Editing an antibody Fv against a cupin domain protein

The target is an (S)-ureidoglycine aminohydrolase cupin domain-containing protein from Alcaligenaceae.

Target sequence: MKSRFILIKRAKGESSLFESLAAKNIVAGNPEQKLWPLYEDAPTGQRAGVWESEAGSWQVEISGYTEFCVLTEGSVAVVDENQTEHLLEAGDSLVMQDGFRGVWKVADRVKKYYFIVNQTSSNHDA

Starting Fv, with the heavy (H:) and light (L:) chains each numbered sequentially: VH: EVKLEESGAELVRPGASVTLSCAASGYTRTYYLDHWVKQPPVGGLEWIGTLSENLDSAAYNQNFKGRATLTADKSSSTAYMELRSLTSEDSAVYYCTRWKRPPHMSPGDEQTNYWGQGTSVTVSS VL: DIQMTQSPSSLSASLGGKVTITCQSSQDIYKQLGWYQHKPGKGPRLLIHYSDRLQPDIPSRFSGSGSGRDYSFSISNLEPEDTATYYCLQILNYPWTFGAGTKLELK

Backbone model:
Amino acid sequence: MKSRFILIKRAKGESSLFESLAAKNIVAGNPEQKLWPLYEDAPTGQRAGVWESEAGSWQVEISGYTEFCVLTEGSVAVVDENQTEHLLEAGDSLVMQDGFRGVWKVADRVKKYYFIVNQTSSNHDA
Amino acid sequence: EVKLEESGAELVRPGASVTLSCAASGYTRTYYLDHWVKQPPVGGLEWIGTLSENLDSAAYNQNFKGRATLTADKSSSTAYMELRSLTSEDSAVYYCTRWKRPPHMSPGDEQTNYWGQGTSVTVSS
Amino acid sequence: DIQMTQSPSSLSASLGGKVTITCQSSQDIYKQLGWYQHKPGKGPRLLIHYSDRLQPDIPSRFSGSGSGRDYSFSISNLEPEDTATYYCLQILNYPWTFGAGTKLELK
Repeated sequence: MKSRFILIKRAKGESSLFESLAAKNIVAGNPEQKLWPLYEDAPTGQRAGVWESEAGSWQVEISGYTEFCVLTEGSVAVVDENQTEHLLEAGDSLVMQDGFRGVWKVADRVKKYYFIVNQTSSNHDA
Repeated sequence: EVKLEESGAELVRPGASVTLSCAASGYTRTYYLDHWVKQPPVGGLEWIGTLSENLDSAAYNQNFKGRATLTADKSSSTAYMELRSLTSEDSAVYYCTRWKRPPHMSPGDEQTNYWGQGTSVTVSS
Repeated sequence: DIQMTQSPSSLSASLGGKVTITCQSSQDIYKQLGWYQHKPGKGPRLLIHYSDRLQPDIPSRFSGSGSGRDYSFSISNLEPEDTATYYCLQILNYPWTFGAGTKLELK
């Protein structure tokens, strides 16, 4: 029987078993990115893991889900839809909701833990 | 180039179980989702369920809940589907499809999926 | 569960012509929809992901559009190899659900 309690130990986000990603919609640089998907509850679409990126900048668009993440290493500047730049450093966290569009700018590198949940709709009150 | 080879055709009796396999070759990554899809003789495609191989996390279509079990052998890159308590309505072609785990990320990211050739299952008395 | 209503169920068209197939979802699926070509004896083939993004090696005569609940797929300059059944598939939430399919025949 699967535990209802999932440990995401630091070492799991540092293992050699990761997915190499290429950033899409690159604005500058050629950032290499890595993903450690470490939790998934398939029926609800909940998922969590570790992600990192090297230096560069790219456009981000969130559609069909909400993401909470916390930075654990490095920093990122996030440019929102109003062209306002927000600097985040290790220890900072953010929520990106369905419909968010912006630019992530990484001067050196960044690492984060994330939790994502799919958008759901109810036809109950429609 | 990734290839998925599904197990051969099955002829089985009502009430029996069948286990179908889907062996992958030609790639270097282990972070995939294993999906299974039914094509009945009449009608369209129906999603059966998915298994995240690395996380041992599964989801199933309610139409198959309790009768279908998805597993994988990571060392051989083979996914399996057991379907139990077969009836004539389970006669169909069954496809495995293997999807790269989408990054936790932006819409429009390129999606890569691979499909097997299908396994025919015939349930007859 | 998200229902996908695909129409029409079948089409007959001339070589060189154009056809359009639609899918409507029971709720917003945020463009998380793919279009598939399925020929007998073969596994489905993904043509378009995220509503309008063409897969590598798929000819540009295939196209998709739409957002929210309303999605369209078109084939222009029809060729003989386009004879197939076409499906939409939503991948926003489990269970994943296909449209009922559109059988395309060429005259």

Every structure and every effect on binding described here is a computed prediction rather than a measurement.

Q: The starting design is the first incumbent, meaning the best design so far. Are H:S57Y and L:Y30H, made together, a favourable change for binding the target?

A: No, they are predicted to be unfavourable. In the incumbent, H:S57 in CDR-H2 hydrogen-bonds to the backbone of E40 and A42 (residues without a prefix are the target's). L:Y30 in CDR-L1 lies against G64, D98 and Q119, and its backbone bonds to S63. The variant cannot be placed reliably on the target, so it is unclear which edit does the harm.

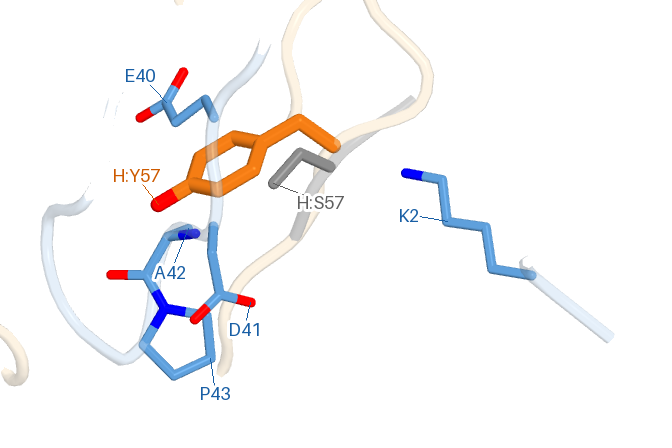
H:S57Y near target E40, D41 and A42, with the variant laid onto the earlier pose, the old side chain gray, the new one orange and target residues blue. The close-ups each come from a single predicted structure, whose polar contacts are dashed; the description keeps to bonds found in a majority of the models.

Q: Does the variant with H:R101E and L:I91L retain less affinity than the incumbent?

A: Yes, it is predicted to retain less. H:R101 in CDR-H3 rests on P37 and forms a salt bridge with E40, while L:I91 in CDR-L3 has no lasting contact. No dependable pose emerges for the variant. Putting an acid where a base paired with E40 is the likelier cause, though the edits are not tested apart.

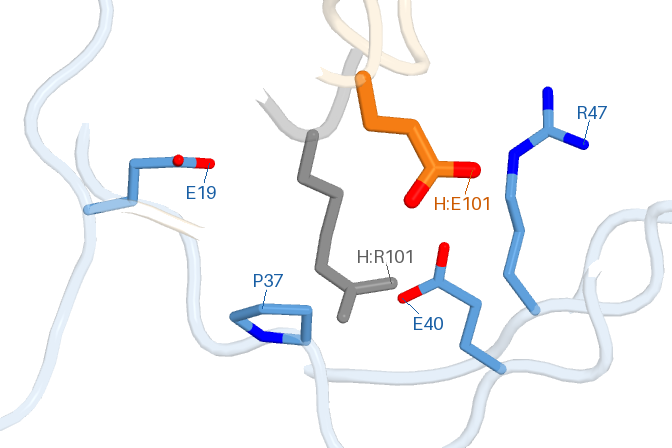
H:R101E with target E19, P37, E40 and R47.

Q: How would you tag the variant with H:S52N and H:A58E: better, worse or tie?

A: Better, by prediction. Both edits are in CDR-H2. H:N52 keeps the hydrogen bond that serine made to E40, and H:E58 only grazes A42 and P43, as alanine did. The visible gain is nearby, where H:S57 now bonds to the E40 side chain. The pair may settle the loop around that carboxylate, but neither edit can take the credit alone. Both are carried forward in the new incumbent.

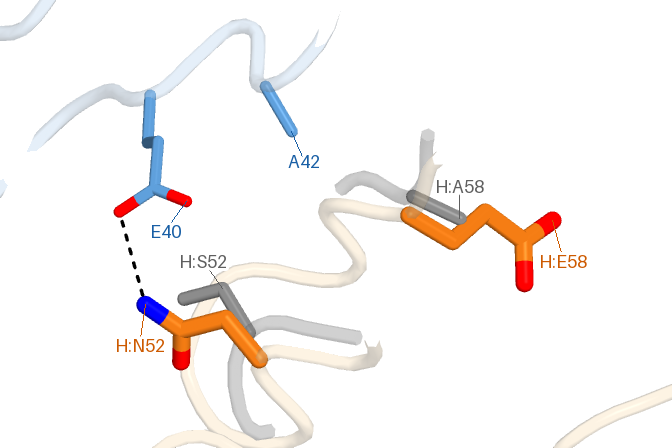
H:S52N and H:A58E with target E40 and A42.

Q: Do H:S57R and H:P107T weaken or strengthen the association with the target?

A: Neither, as modelled, and the incumbent stays. Arginine gives up the serine's bonds to E40 and A42 and brings a positive charge close to K2. In CDR-H3, where proline leaned on E61, H:T107 also reaches Q59 and bonds to N25. Elsewhere H:Y31 gains a bond to E40 and the H:R29 backbone pairs with F18, while L:Y30 loses its bond to S63. Gains and losses may simply cancel.

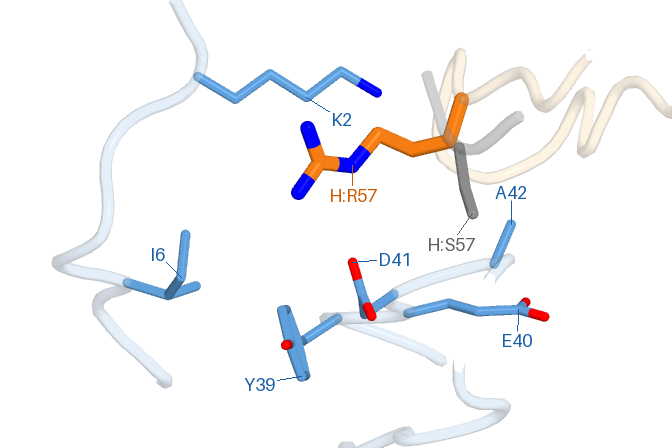
H:S57R with target K2, E40, D41 and A42.

Q: For binding the target, is H:S57N an upgrade or a downgrade?

A: A large predicted downgrade. H:S57 bonds to both the E40 side chain and the A42 backbone, and with asparagine there the binder finds no convincing pose. Asparagine also forms hydrogen bonds, so polarity alone seems insufficient, and the exact reach of the serine hydroxyl may matter. Size cannot be the whole story, since the larger arginine was tolerated alongside H:P107T.

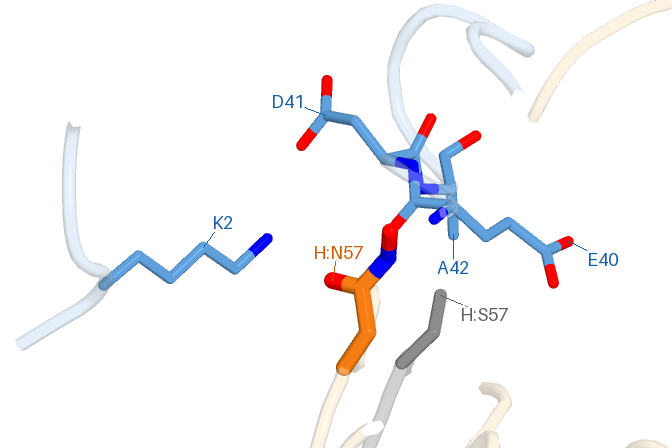
H:S57N with target K2, E40, D41 and A42.

Q: Could you say whether H:L55Y is a favourable change?

A: No, it is predicted to be strongly unfavourable. H:L55 in CDR-H2 lies along the target strand formed by P37, L38, Y39 and E40. The tyrosine variant has no trustworthy pose to inspect, but a plausible inference is that a long, flat ring fits this surface less well than a compact, branched side chain.

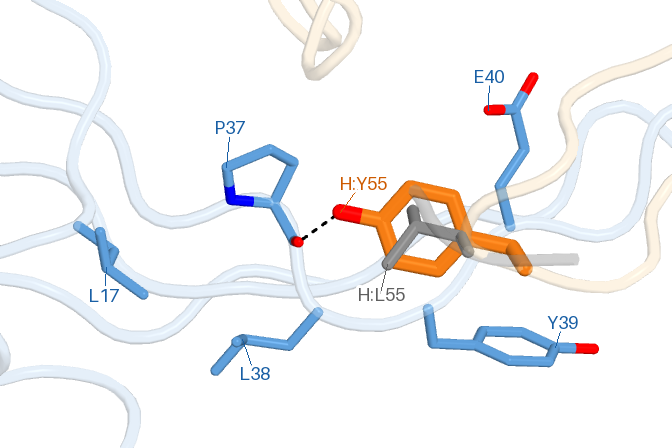
H:L55Y with target L17, P37, L38, Y39 and E40.

Q: Does the variant with H:T30N and H:S57P retain less affinity than the incumbent?

A: Yes, far less in the prediction. H:T30 in CDR-H1 only brushes E19, whereas H:S57 holds E40 and A42. The variant's placement is again uncertain. Proline has neither a hydroxyl nor a backbone NH to donate, and it restricts the loop's shape, so it is the stronger suspect of the two.

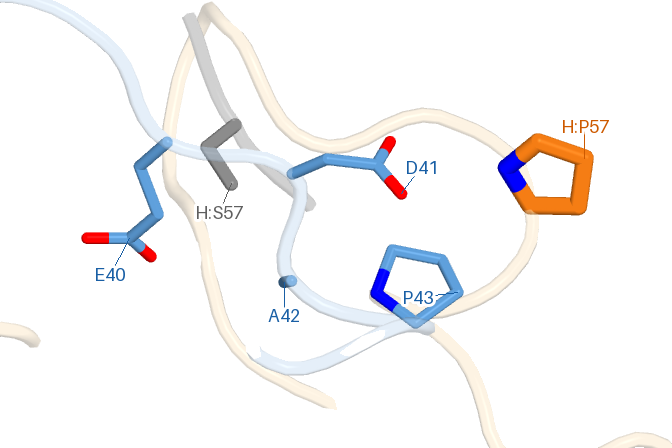
H:S57P near target E40, D41, A42 and P43, with the variant laid onto the earlier pose.

Q: Which tag suits L:L92Q: better, worse or tie?

A: Better, by a large predicted margin. In CDR-L3, leucine sat against G64 while its backbone bonded to N118. Glutamine keeps both contacts and adds hydrogen bonds to the backbone of G64 and Q119. These target loops offer polar main-chain groups that a hydrocarbon cannot satisfy, and an amide that bridges them probably explains the gain. This edit is made alone, so the credit is its own, and it joins the incumbent.

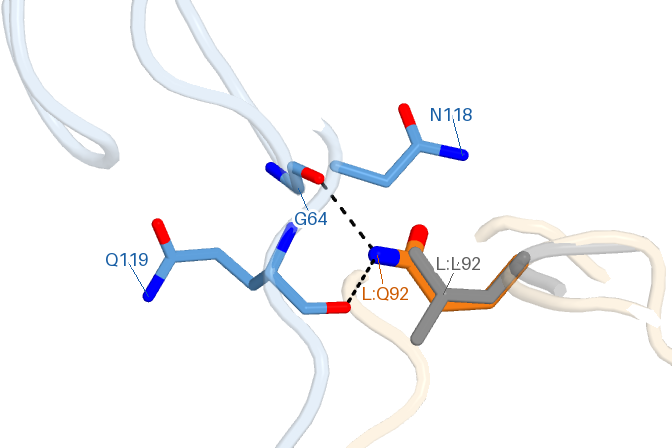
L:L92Q with target G64, N118 and Q119.

Q: Do H:N52F and H:S106E weaken or strengthen the association?

A: They are predicted to weaken it. H:F52 rests against E40 and A42 but cannot make the hydrogen bond that asparagine made to E40. In CDR-H3, H:E106 gains a bond to Y65, where serine had only skimmed E61. Meanwhile H:S57 lets go of the E40 side chain and A42, bonding to the E40 backbone instead, and L:Y30 loses its bond to S63. The one new bond at Y65 apparently does not repay these losses.

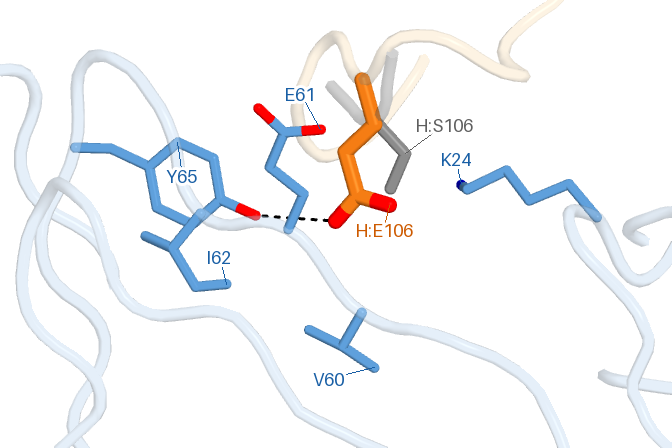
H:S106E with target E61, I62 and Y65.

Q: Is the combination of L:Y30H and L:N93S an upgrade or a downgrade?

A: A downgrade, as computed. L:H30 keeps the backbone bond to S63, still touches G64 and Q119, and forms a hydrogen bond to D98. In CDR-L3, however, the shorter L:S93 loses the bond that asparagine made to the Q119 backbone and finds no other steady partner. That looks like the clearer loss, although a cost from the histidine cannot be excluded.

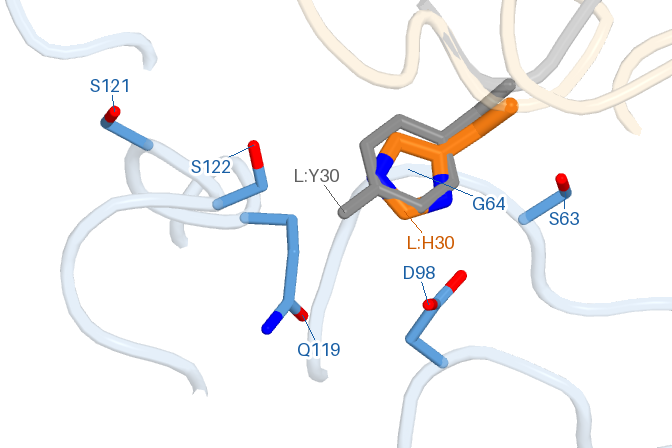
L:Y30H with target S63, G64, D98 and Q119.

Q: Would H:H104R be a favourable change for binding?

A: No, the prediction is unfavourable. In this incumbent's model, H:H104 in CDR-H3 makes only glancing contact with Y65. Arginine lies against Y65 and R47, which puts two positive charges close together, and L:Y30 loses its bond to S63. Repulsion may contribute in this pose, or the longer side chain may simply fit poorly.

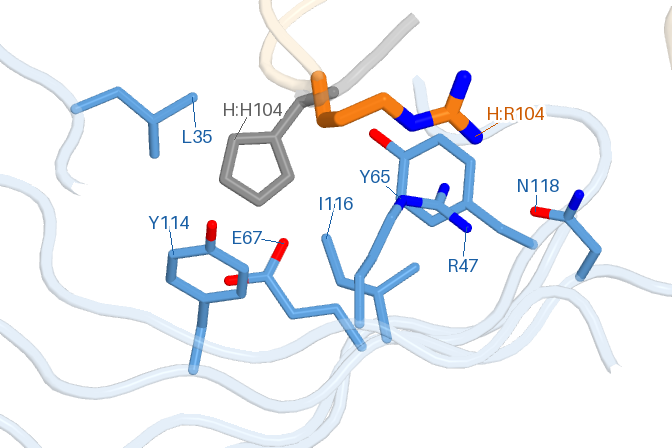
H:H104R with target R47, Y65 and E67.

Q: With H:D56A and H:A59P, does the binder retain less affinity than the incumbent?

A: Yes, it is expected to retain less. H:D56 made only light contact with K2, and the alanine settles against Y39 and D41. H:P59 keeps the contact with A42 but not with P43. Between them, H:S57 loses its hold on both E40 and A42, and a new bond from L:N93 to N118 does not appear to compensate. The edits probably reshape CDR-H2, showing how a contact can be lost without editing the residue that makes it.

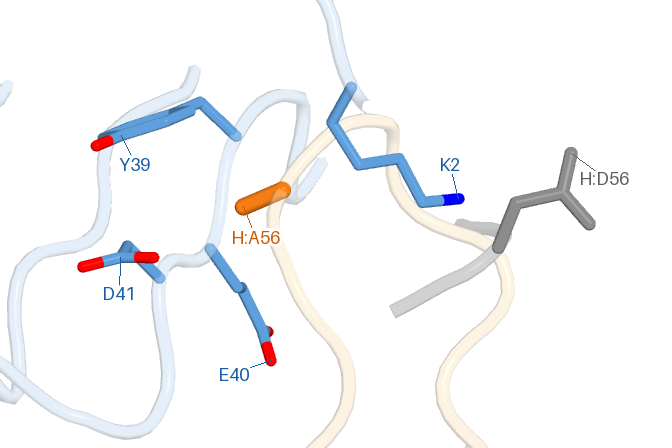
H:D56A with target K2, Y39, E40 and D41, with the old binder laid onto the new pose.

Q: Better, worse or tie: how would you tag L:D28Q?

A: A predicted tie. Neither aspartate nor glutamine at this CDR-L1 position keeps a steady contact with the target, which fits the lack of effect from removing the charge. The incumbent keeps L:D28.

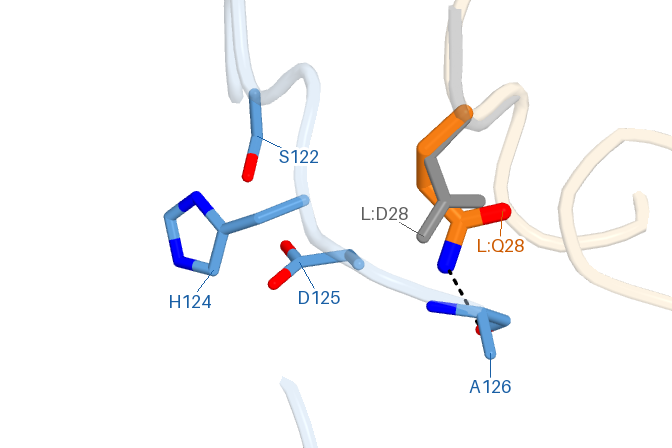
L:D28Q with target S122, H124, D125 and A126.

Q: Now that the incumbent carries L:L92Q, does H:L55Y weaken or strengthen the association?

A: It greatly weakens the modelled association. This time there is a pose to read. Tyrosine touches P37 and L38 and bonds to the P37 backbone, but it loses the leucine's contact with E40, and H:S57 shifts its bond from the E40 side chain to the backbone. The ring seems to disturb the grip on E40. With the same outcome in two backgrounds, the preference for leucine over tyrosine is well supported.

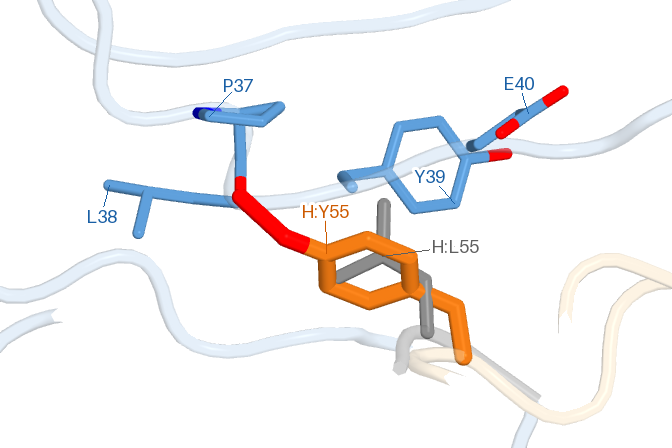
H:L55Y with target P37, L38, Y39 and E40.

Q: Do H:G108S and L:Y50L together make an upgrade or a downgrade?

A: An upgrade, according to the prediction. The H:G108 backbone in CDR-H3 bonded to K24, and L:Y50 in CDR-L2 touched and bonded to S63. Neither replacement keeps a steady contact, so the edited residues do not explain the result directly. Instead, H:H104 gains contact with L35 and W51 and a backbone bond to E19. The pair may let CDR-H3 seat more closely against the target's strands, though their separate shares are unknown. Both enter the incumbent.

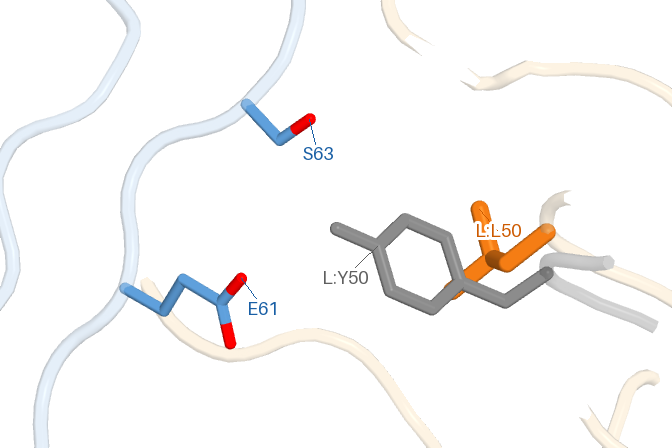
L:Y50L with target E61 and S63.

Q: On this new incumbent, is H:H104R a favourable change?

A: No, it is predicted to be unfavourable. Histidine now lies against L35, W51 and Y114, bonds to E67 and K112, and reaches E19 through its backbone. Arginine is left just grazing E67 and I116. The backbone pairing of H:M105 with E61 and the salt bridge from H:D109 to K24 also disappear. Arginine loses in both backgrounds, but the approach to R47 appears only in the earlier one, so poor fit is the more general inference. A compact ring that can both donate and accept hydrogen bonds seems to suit this site.

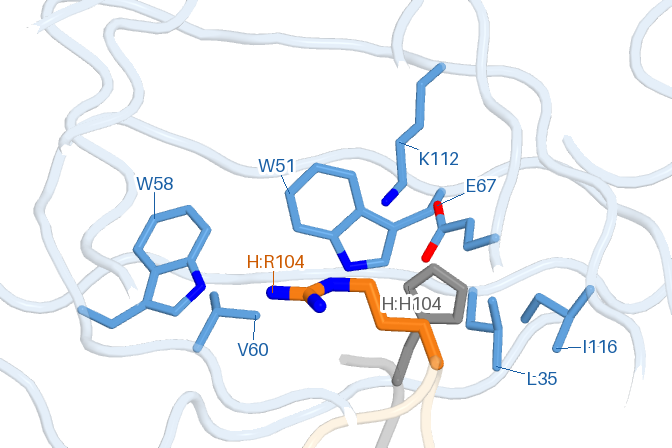
H:H104R with target L35, W51, E67, K112 and I116.

Q: Does the variant with H:S57D and L:Y30N retain less affinity than the incumbent?

A: Yes, it is predicted to retain far less. H:D57 keeps the bond to the A42 backbone and gains a salt bridge with K2, but it loses the bond to E40 and sits close to the like charges of E40 and D41. L:N30 keeps S63 and G64 but gives up the ring's contacts with D98 and Q119. In CDR-H3, H:H104 loses its bonds to E19 and E67, and H:D109 loses K24. Either edit could be costly, and the incumbent stands.

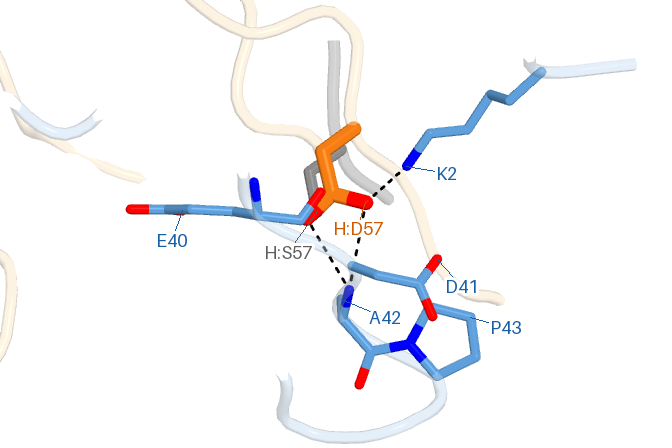
H:S57D with target K2, E40, D41 and A42.

The best design overall carries H:S52N, H:A58E, H:G108S, L:Y50L and L:L92Q. It is predicted to bind far better than the start, and its interface is modelled with confidence.

Final sequence: VH: EVKLEESGAELVRPGASVTLSCAASGYTRTYYLDHWVKQPPVGGLEWIGTLNENLDSEAYNQNFKGRATLTADKSSSTAYMELRSLTSEDSAVYYCTRWKRPPHMSPSDEQTNYWGQGTSVTVSS VL: DIQMTQSPSSLSASLGGKVTITCQSSQDIYKQLGWYQHKPGKGPRLLIHLSDRLQPDIPSRFSGSGSGRDYSFSISNLEPEDTATYYCLQIQNYPWTFGAGTKLELK

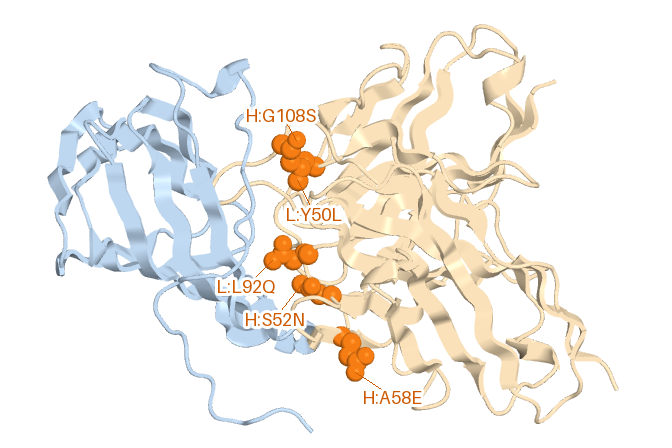
The whole final complex, with the target pale blue, the binder pale orange and the side chains that differ from the start as orange spheres.

The predictions favour a binder that holds three parts of this target. Along the stretch from P37 to P43, they favour hydrogen-bond donors around E40, here H:N52 and H:S57, with a compact hydrophobic H:L55 on the strand and H:A59 against A42 and P43. No variant replacing H:S57 improves on it. Avoid asparagine there and tyrosine at H:55, and be wary of acids near E40 or proline in this loop, although those were tried only alongside other edits.

On the strands around W51, the predictions favour histidine over arginine at H:104, where the ring meets L35, W51 and Y114 and bonds to E67 and K112. In the final model, the flexible, hydrophobic H:M105 nestles beside it among W51, I62, M96 and W104, while H:D109 pairs with K24 and L:R53 with E61. Those three binder residues were never edited, so their value is inferred from the structure alone.

At the loops around G64 and Q119, the predictions favour amides that reach the target's backbone. L:Q92 is the clearest single gain, and L:N93 and the ring of L:Y30 look worth keeping, though neither was changed alone. Throughout, avoid buying one new hydrogen bond or salt bridge at the price of the surrounding network.